Designing a nanobody against a MarR family transcriptional regulator

The target is a MarR family transcriptional regulator from a Chloroflexota bacterium: MPGQMYDPAIQRAVLEKLARWRQLPEGDLIGMLSPVERLRYRPEALDDLEWDGLIVARDAGDERVVSITEAGEAWLRQRGGIQSEGGGAA

The starting nanobody, numbered sequentially along its chain: QVQLQESGGGLVQAGGSLRLSCAASAAPLSDMSVGWYRQAPGKERAAAAAAHPGGIVFAADSVKGRFTISRDNAKNTVYLQMNSLKPEDTAVYYCAARDPLRSYDRYWGQGTQVTVSS

Predicted starting complex, target first:
């Protein structure tokens, strides 16, 4: 059985952008990725995050608009280590 | 730890329907995200549908309107009703569950084959 989600680094990058901006059209989200990240990005990464309940996506005409959930923010706090640096003050 | 057992796969003609079941034991599903991934021949495993605590559901665009996920917490079971099946729905369907309070890794079933003939 394949054991990996789609690229975890891309999924983390997506969640980080959404935590900062709260809600983004998919095109804007992709544009905020680094060049290397954009080459690796696949639309299925959003499906995985939505399957996990870390984001919500809705159709807005020609593209999806994506928002982070409370669970997605919690995921970043536990896995990102940002809270351990003191900068998050949480 | 939760253990997942799938059933309901098989061979069906295009336009037909199947219902997959995923029964869980050893832990309740009520506080988990639970649902289905599928892996078509030659492709990577892809998210299909999920049911979250609180009643929120997800369905991938390729199956929206055709697949309906539901859960029955009393039976500790999740169902995937697959209607209007197409040959491109042919895949091994895996039940999966994630407990957001304990781990970000998923628990997986063994998979059930769905084959849709034209």
């Amino acid at each position: 059985m394949p054991g990996q989600m789609y690229d975890p680094a891309i999924q983390r990058a997506v969640l980080e952008k959404l935590a900062r901006w709260r809600q983004l059209p998919e095109g804007d989200l992709i544009g905020m990725l680094s060049p290397v990240e954009r080459l690796r990005y696949r639309p299925e990464a959003l499906d995985d995050l939505e399957w996990d309940g870390l984001i919500v996506a809705r159709d807005a005409g020609d593209e999806r608009v994506v928002s982070i959930t409370e669970a997605g923010e919690a995921w970043l706090r536990q896995r990102g280590g940002i809270q351990s640096e003191g900068g998050g003050a949480a | 730890q939760v253990q997942l057992q799938e059933s309901g796969g098989g061979l069906v003609q295009a336009g037909g329907s199947l219902r997959l079941s995923c029964a869980a034991s050893a832990a309740p599903l009520s506080d988990m995200s639970v649902g289905w991934y599928r892996q078509a021949p030659g492709k990577e495993r892809a998210a299909a549908a999920a049911a979250h605590p609180g009643g929120i559901v997800f369905a991938a665009d390729s199956v929206k309107g055709r697949f309906t996920i539901s859960r029955d917490n009393a039976k500790n079971t999740v169902y995937l009703q697959m209607n209007s099946l197409k040959p491109e729905d042919t895949a091994v369907y895996y039940c999966a569950a994630r407990d957001p309070l304990r781990s970000y890794d998923r628990y997986w079933g063994q998979g059930t084959q769905v084959t849709v003939s034209s």

All structures and binding effects here come from computation, not measurement.

1. With V34→F, F58→N, R98→K and Y104→L in place, the binder is predicted to bind far worse than the starting design. No reliable pose emerges. Originally, CDR1's V34 grazes target W51, CDR2's F58 lies against target D47, E50 and W51, CDR3's R98 forms a salt bridge with target D52, and Y104 rests on target R79. Shrinking both aromatics may cost contact area, but no single replacement can be blamed.

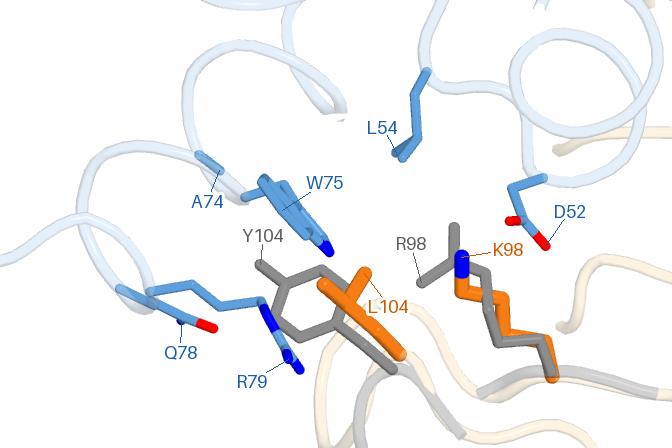
Y104→L and R98→K, overlaid on the earlier pose near target D52 and R79, with old side chains gray, new ones orange and target residues blue. In every panel, a dashed line is a polar contact in that particular model; the text counts only contacts that most of the models share.

2. F58→W: predicted binding improves over the starting design. The tryptophan keeps this CDR2 position's contacts with target D47, E50 and W51 and adds a hydrogen bond to E50. The likely advantage is that indole offers a broader face and an NH donor, which phenylalanine lacks. Elsewhere, binder S33 settles against target W51, while binder P100 meets target L54 and makes a backbone hydrogen bond to R79. This becomes the best design so far.

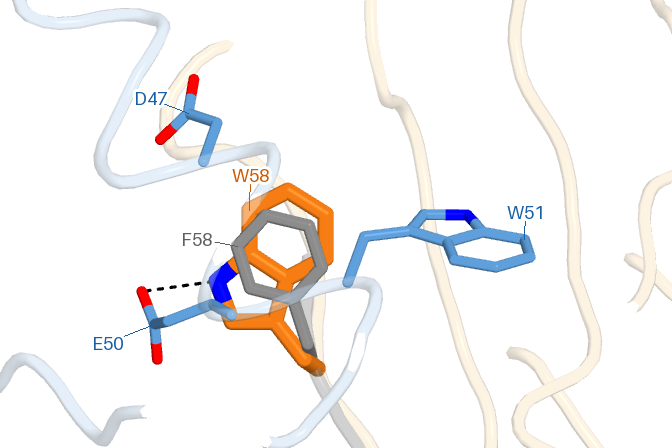
F58→W beside target D47, E50 and W51.

3. The D105→Y variant is expected to lose much of its affinity, and it yields no dependable pose. Binder D105, in CDR3, has no persistent contact with the target, so the contacts don't explain the loss. The aspartate may help shape the loop.

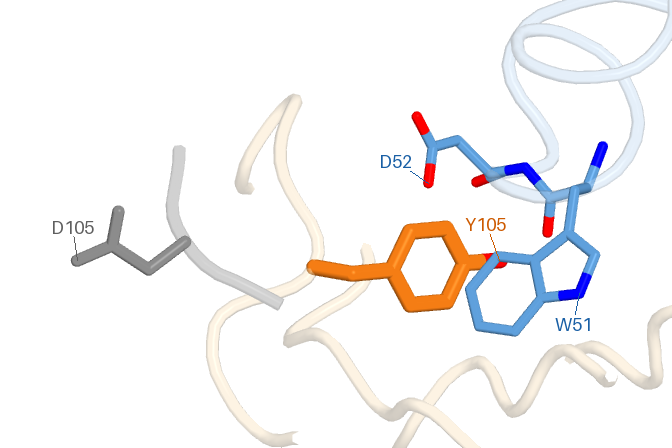
D105→Y, overlaid on the earlier pose, with target W51 and D52.

4. For S33→K, G35→W, W58→L and P100→W together, the computed verdict is much weaker binding. The complex cannot be modelled convincingly. Binder S33 and G35, both in CDR1, lie by target W51, and CDR3's P100 lies on target L54, so large side chains there could crowd the interface. Leucine at binder 58 also cannot supply the hydrogen bond to target E50.

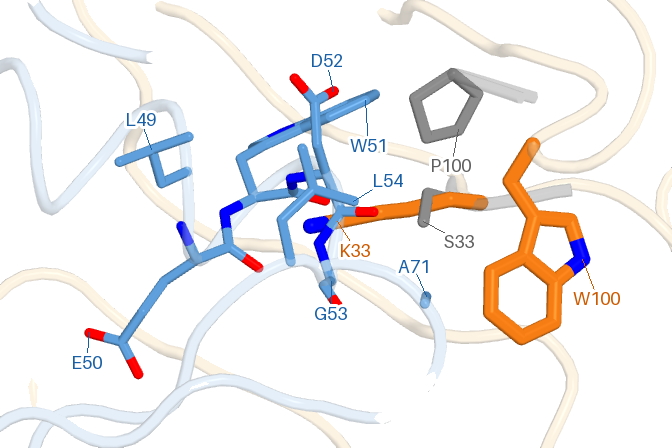
P100→W and S33→K, overlaid on the earlier pose, near target W51, D52 and L54.

5. Given G35→S, A97→S, R102→K and Y104→I, the binder is predicted to bind far worse, with no trustworthy pose. In the best design so far, G35 and CDR3's A97 only brush target W51, R102 has no lasting partner, and Y104 leans on and hydrogen-bonds to target R79. Isoleucine cannot make that side-chain bond, though even a serine might be too much beside W51.

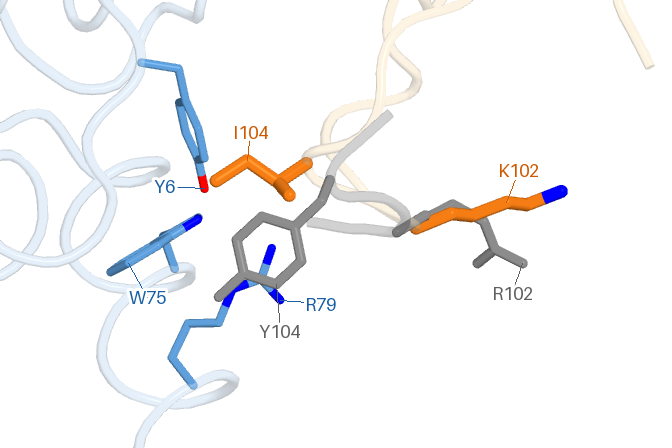
Y104→I and R102→K, overlaid on the earlier pose, with target Y6, W75 and R79.

6. S33→G, L101→N, S103→P and Y104→F: modelled binding deteriorates sharply. No convincing pose remains. Binder S33 had been touching target W51 and bonding to the backbone of D52, while CDR3's L101 lay on target A74 and W75, a greasy patch that probably suits asparagine poorly. Near target R79, proline could restrict the loop at 103, and phenylalanine removes the hydroxyl at 104. These effects cannot be separated.

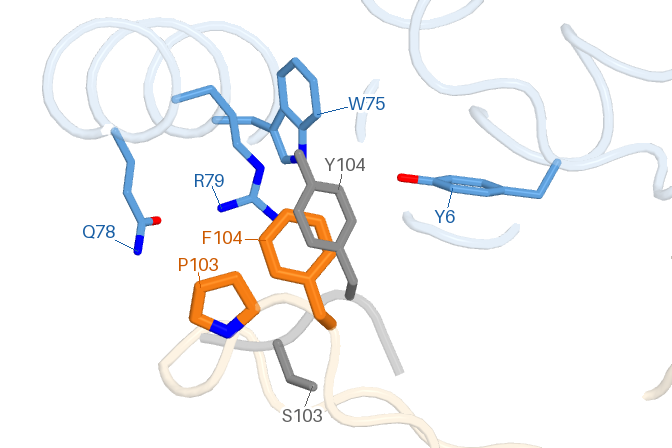
Y104→F and S103→P, overlaid on the earlier pose, near target W75, Q78 and R79.

7. The G35→D variant is predicted to suffer a large drop in affinity, and its placement on the target is unresolved. Binder G35 makes only a glancing contact with target W51, but having no side chain may be exactly its job. Aspartate would put bulk and charge beside that ring, close to the acidic target D52.

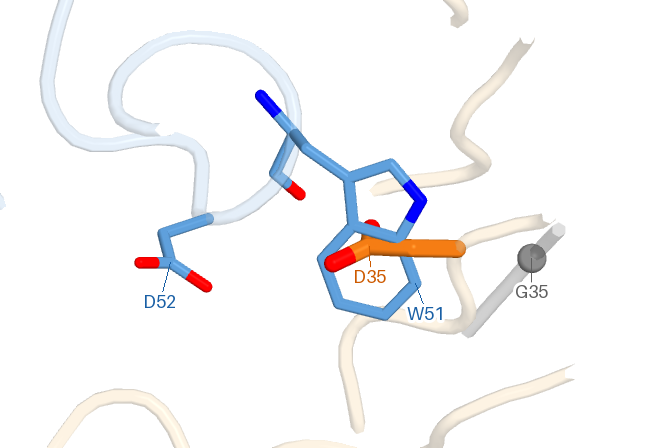
G35→D, overlaid on the earlier pose, beside target W51 and D52.

8. The predicted verdict on H52→Q, P100→V, L101→F and Y104→T is improved binding. In CDR2, Q52 keeps the histidine's hydrogen bond to the target E50 backbone and its contact with G53, but leaves W51. In CDR3, V100 stays on target L54 and reaches W75, giving up the backbone bond to R79. F101 retains leucine's contacts with target A74 and W75 and its backbone bond to Q78, and now also presses against A71 and Q78. T104 all but lets go of target R79, while binder R106 gains a bond to the target D48 backbone.

Fuller nonpolar coverage of the target helix plausibly outweighs the lost R79 contacts, although no replacement is isolated. All four are carried forward with W58 as the best design so far.

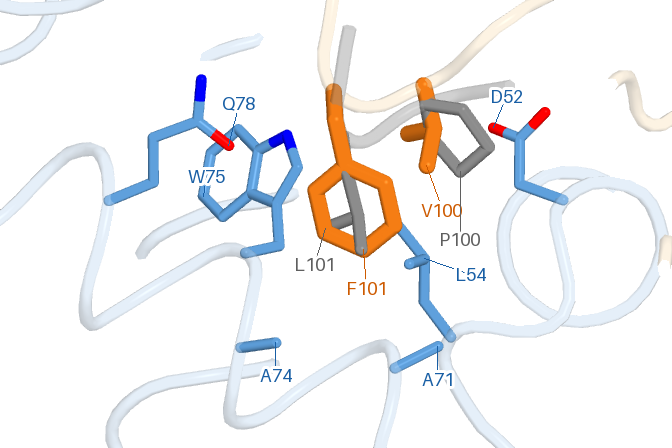
L101→F and P100→V with target L54, A71, A74, W75 and Q78.

9. With A96→V, A97→V, R98→S and R106→G in CDR3, the binder is expected to bind far worse. There is no credible pose. Both binder arginines had formed salt bridges with target D52, with R98 also hydrogen-bonding to target Y6 and R106 lying against W51. Serine and glycine supply neither the charge nor the reach, and the valines may crowd W51 where alanines fitted.

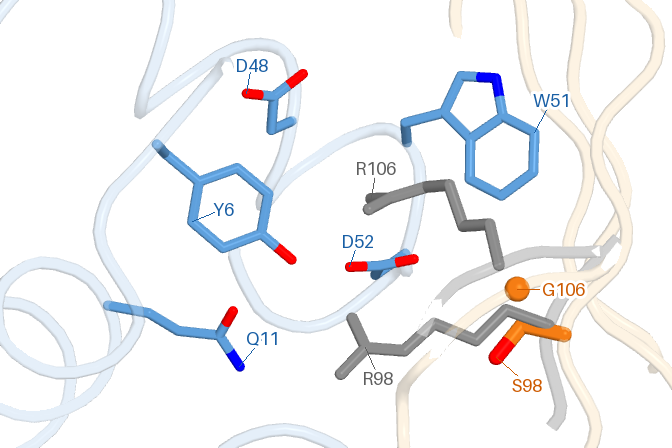
R98→S and R106→G, overlaid on the earlier pose, near target Y6, D48, W51 and D52.

10. W58→F: predicted binding falls far below the best design so far. This reversal removes the donor for target E50 and shrinks the ring lying against D47 and W51, and no reliable pose is found. The starting design does have a pose with F58, so the later replacements may have made the binder more dependent on tryptophan.

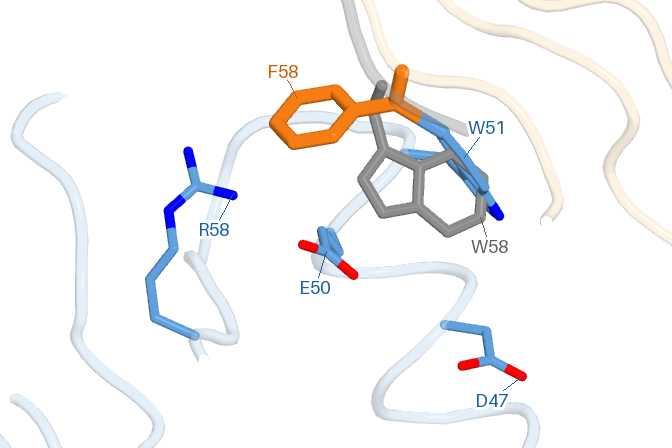
W58→F beside target D47, E50 and W51.

11. The variant with Q52→E, A96→S, R98→S and R106→Q is computed to lose much of its affinity, leaving no dependable pose. Glutamate at binder 52 cannot donate glutamine's hydrogen bond to the target E50 backbone, and serine at 96 puts a polar group against target W51. Both salt bridges to target D52 also become impossible. Making the binder more negative probably suits this acidic stretch badly.

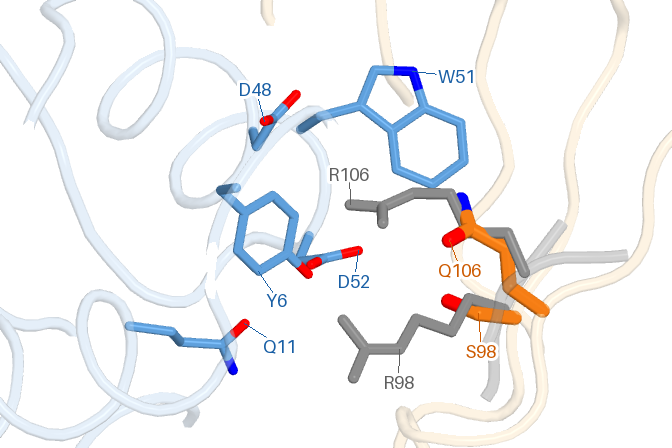
R106→Q and R98→S, overlaid on the earlier pose, near target D48, W51 and D52.

12. For G35→Y, the modelled verdict is far weaker binding. The binder cannot be placed with any certainty. An aromatic neighbor might seem attractive for target W51, but tyrosine fares as aspartate did at this CDR1 position. Two such different side chains giving the same result suggests a lack of room.

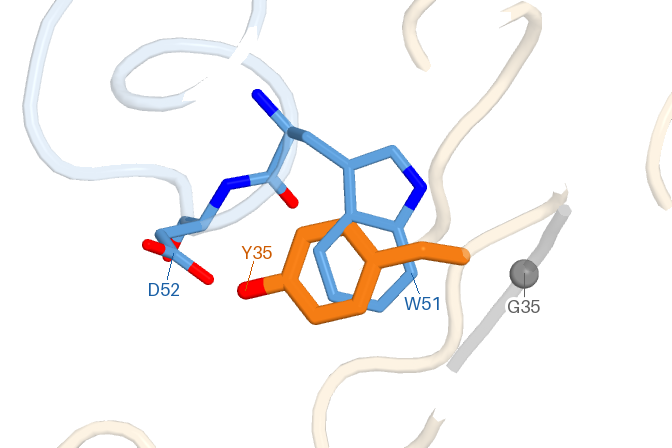
G35→Y, overlaid on the earlier pose, beside target W51 and D52.

13. Carrying S33→W, the binder is predicted to bind far worse, without a convincing pose. The small CDR1 serine had nestled against target W51 while hydrogen-bonding to the backbone of D52. Tryptophan is probably too bulky to keep that close polar contact.

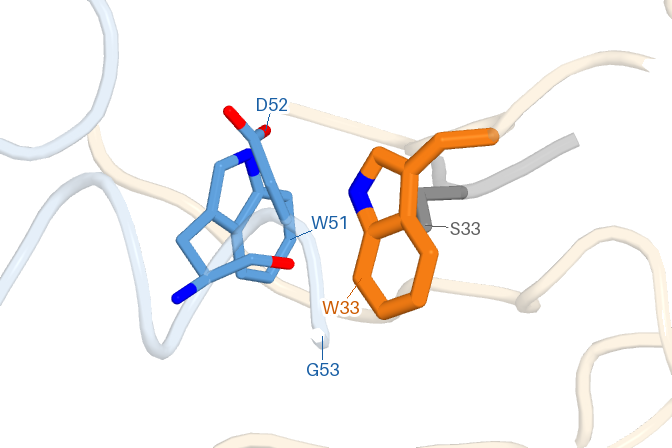
S33→W near target W51, D52 and G53.

14. V34→W, A50→I, F101→H and R106→N: computed binding deteriorates severely. No trustworthy pose emerges. Binder V34 and CDR2's A50 both border target W51, so enlarging them could obstruct it. Histidine is more polar than the phenylalanine covering target A71, A74 and W75, and asparagine cannot replace R106's salt bridge to target D52. Any of these could contribute.

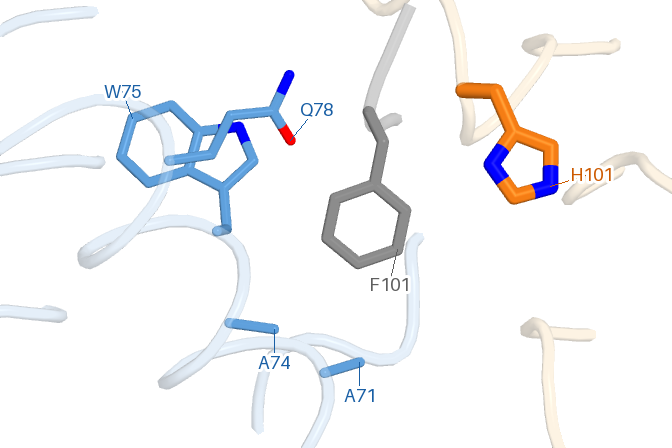
F101→H, overlaid on the earlier pose, with target A71, A74, W75 and Q78.

15. The W58→H variant is expected to lose a great deal of affinity, and its pose is unresolved. Histidine can donate a hydrogen bond, but its smaller ring may not reach target E50 while also covering D47 and W51. Taken with phenylalanine, this suggests that binder position 58 benefits from indole's size and donor together.

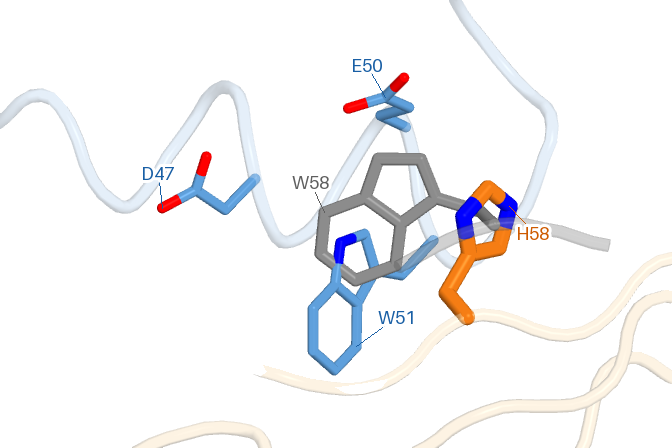
W58→H beside target D47, E50 and W51.

16. On Q52→M, R98→N, F101→W and S103→T, the predicted verdict is much weaker binding. A pose survives here. Binder M52 still touches target G53 but loses the bond to the E50 backbone. N98 hydrogen-bonds to target D52, with no salt bridge and no link to Y6. W101 keeps target A71, A74 and the backbone bond to Q78, but no longer lies against W75 or Q78. T103, like serine, only skims target R79.

Binder T104 picks up target W75, while binder S33 loses its hold on W51 and D52. The accumulated losses probably explain the drop.

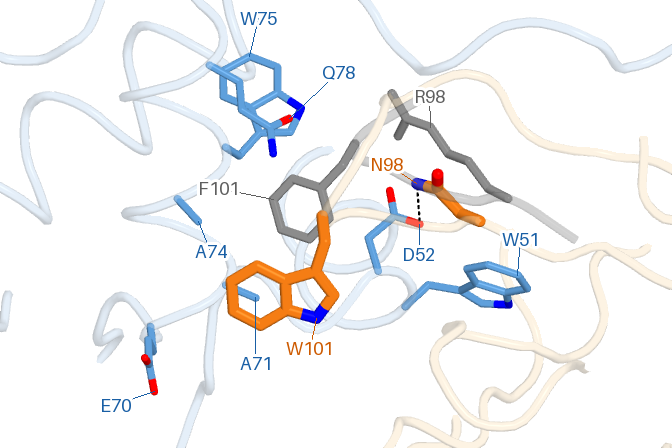
F101→W and R98→N with target D52, A71, A74, W75 and Q78.

17. With S33→L, A96→R, F101→T and R106→W in place, modelled binding is far worse. No reliable pose is found. Leucine and arginine add bulk where binder S33 and A96 fitted against target W51, threonine offers less surface to the target helix around W75, and tryptophan cannot pair with the charge of target D52. The new arginine at 96 does not rescue the combination.

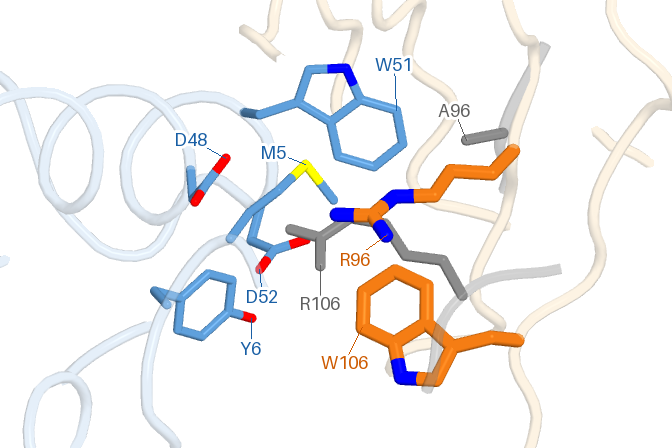
R106→W and A96→R, overlaid on the earlier pose, near target D48, W51 and D52.

18. S103→I: predicted binding declines relative to the best design so far. The CDR3 serine scarcely meets target R79, whereas isoleucine finds a nonpolar partner in target I82. However, framework residues Y37 and W108 lose target M5, and binder R98 no longer sits snugly against target D52. The new contact may shift the binder at the expense of more useful ones.

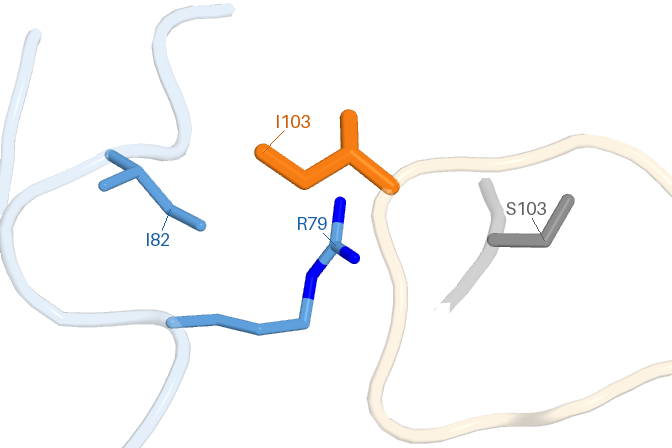
S103→I with target R79 and I82.

The best design overall is variant 8, carrying H52→Q, F58→W, P100→V, L101→F and Y104→T. It is predicted to bind far better than the starting design, with moderate confidence in the modelled interface.

Its sequence is: QVQLQESGGGLVQAGGSLRLSCAASAAPLSDMSVGWYRQAPGKERAAAAAAQPGGIVWAADSVKGRFTISRDNAKNTVYLQMNSLKPEDTAVYYCAARDVFRSTDRYWGQGTQVTVSS

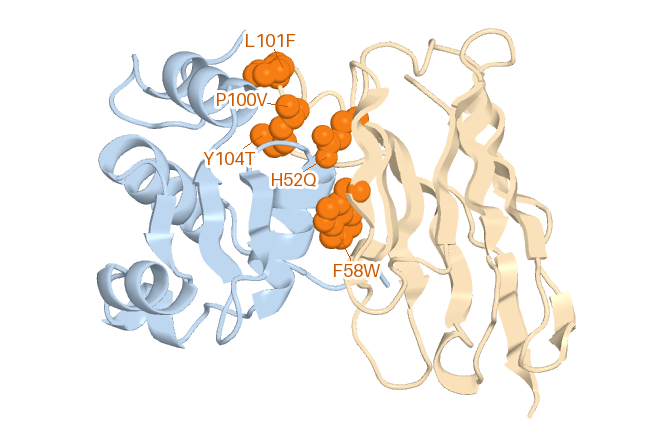
The final complex, with the target pale blue, the binder pale orange and side chains that differ from the start as orange spheres.

The predictions favor a binder built around target W51. Small residues at binder 33, 35, 47, 50 and 96 appear to leave room for that ring, while Y37 lies against it and the backbone at 36 and 49 hydrogen-bonds to it. Glycine at 35 and serine at 33 are supported by single replacements. So is tryptophan at 58, which combines a broad face with a donor for target E50.

The surrounding acidic stretch appears to suit donors and positive charge: binder Q52 for the target E50 backbone, Y37 for D48, and R98 and R106 for D52. The target patch of L54, A71, A74 and W75 seems to favor nonpolar side chains, here binder V100 and F101. Support for positions 52, 98, 100, 101 and 106 comes only from modelled contacts and combined replacements. The framework completes the interface, with binder E44 paired to target R42, and Y37, R45 and W108 against target M5.

The predictions argue against adding bulk beside target W51, shrinking binder W58, or removing the positive charges facing target D52. They also favor keeping binder D105 and S103, even though neither has much direct contact with the target.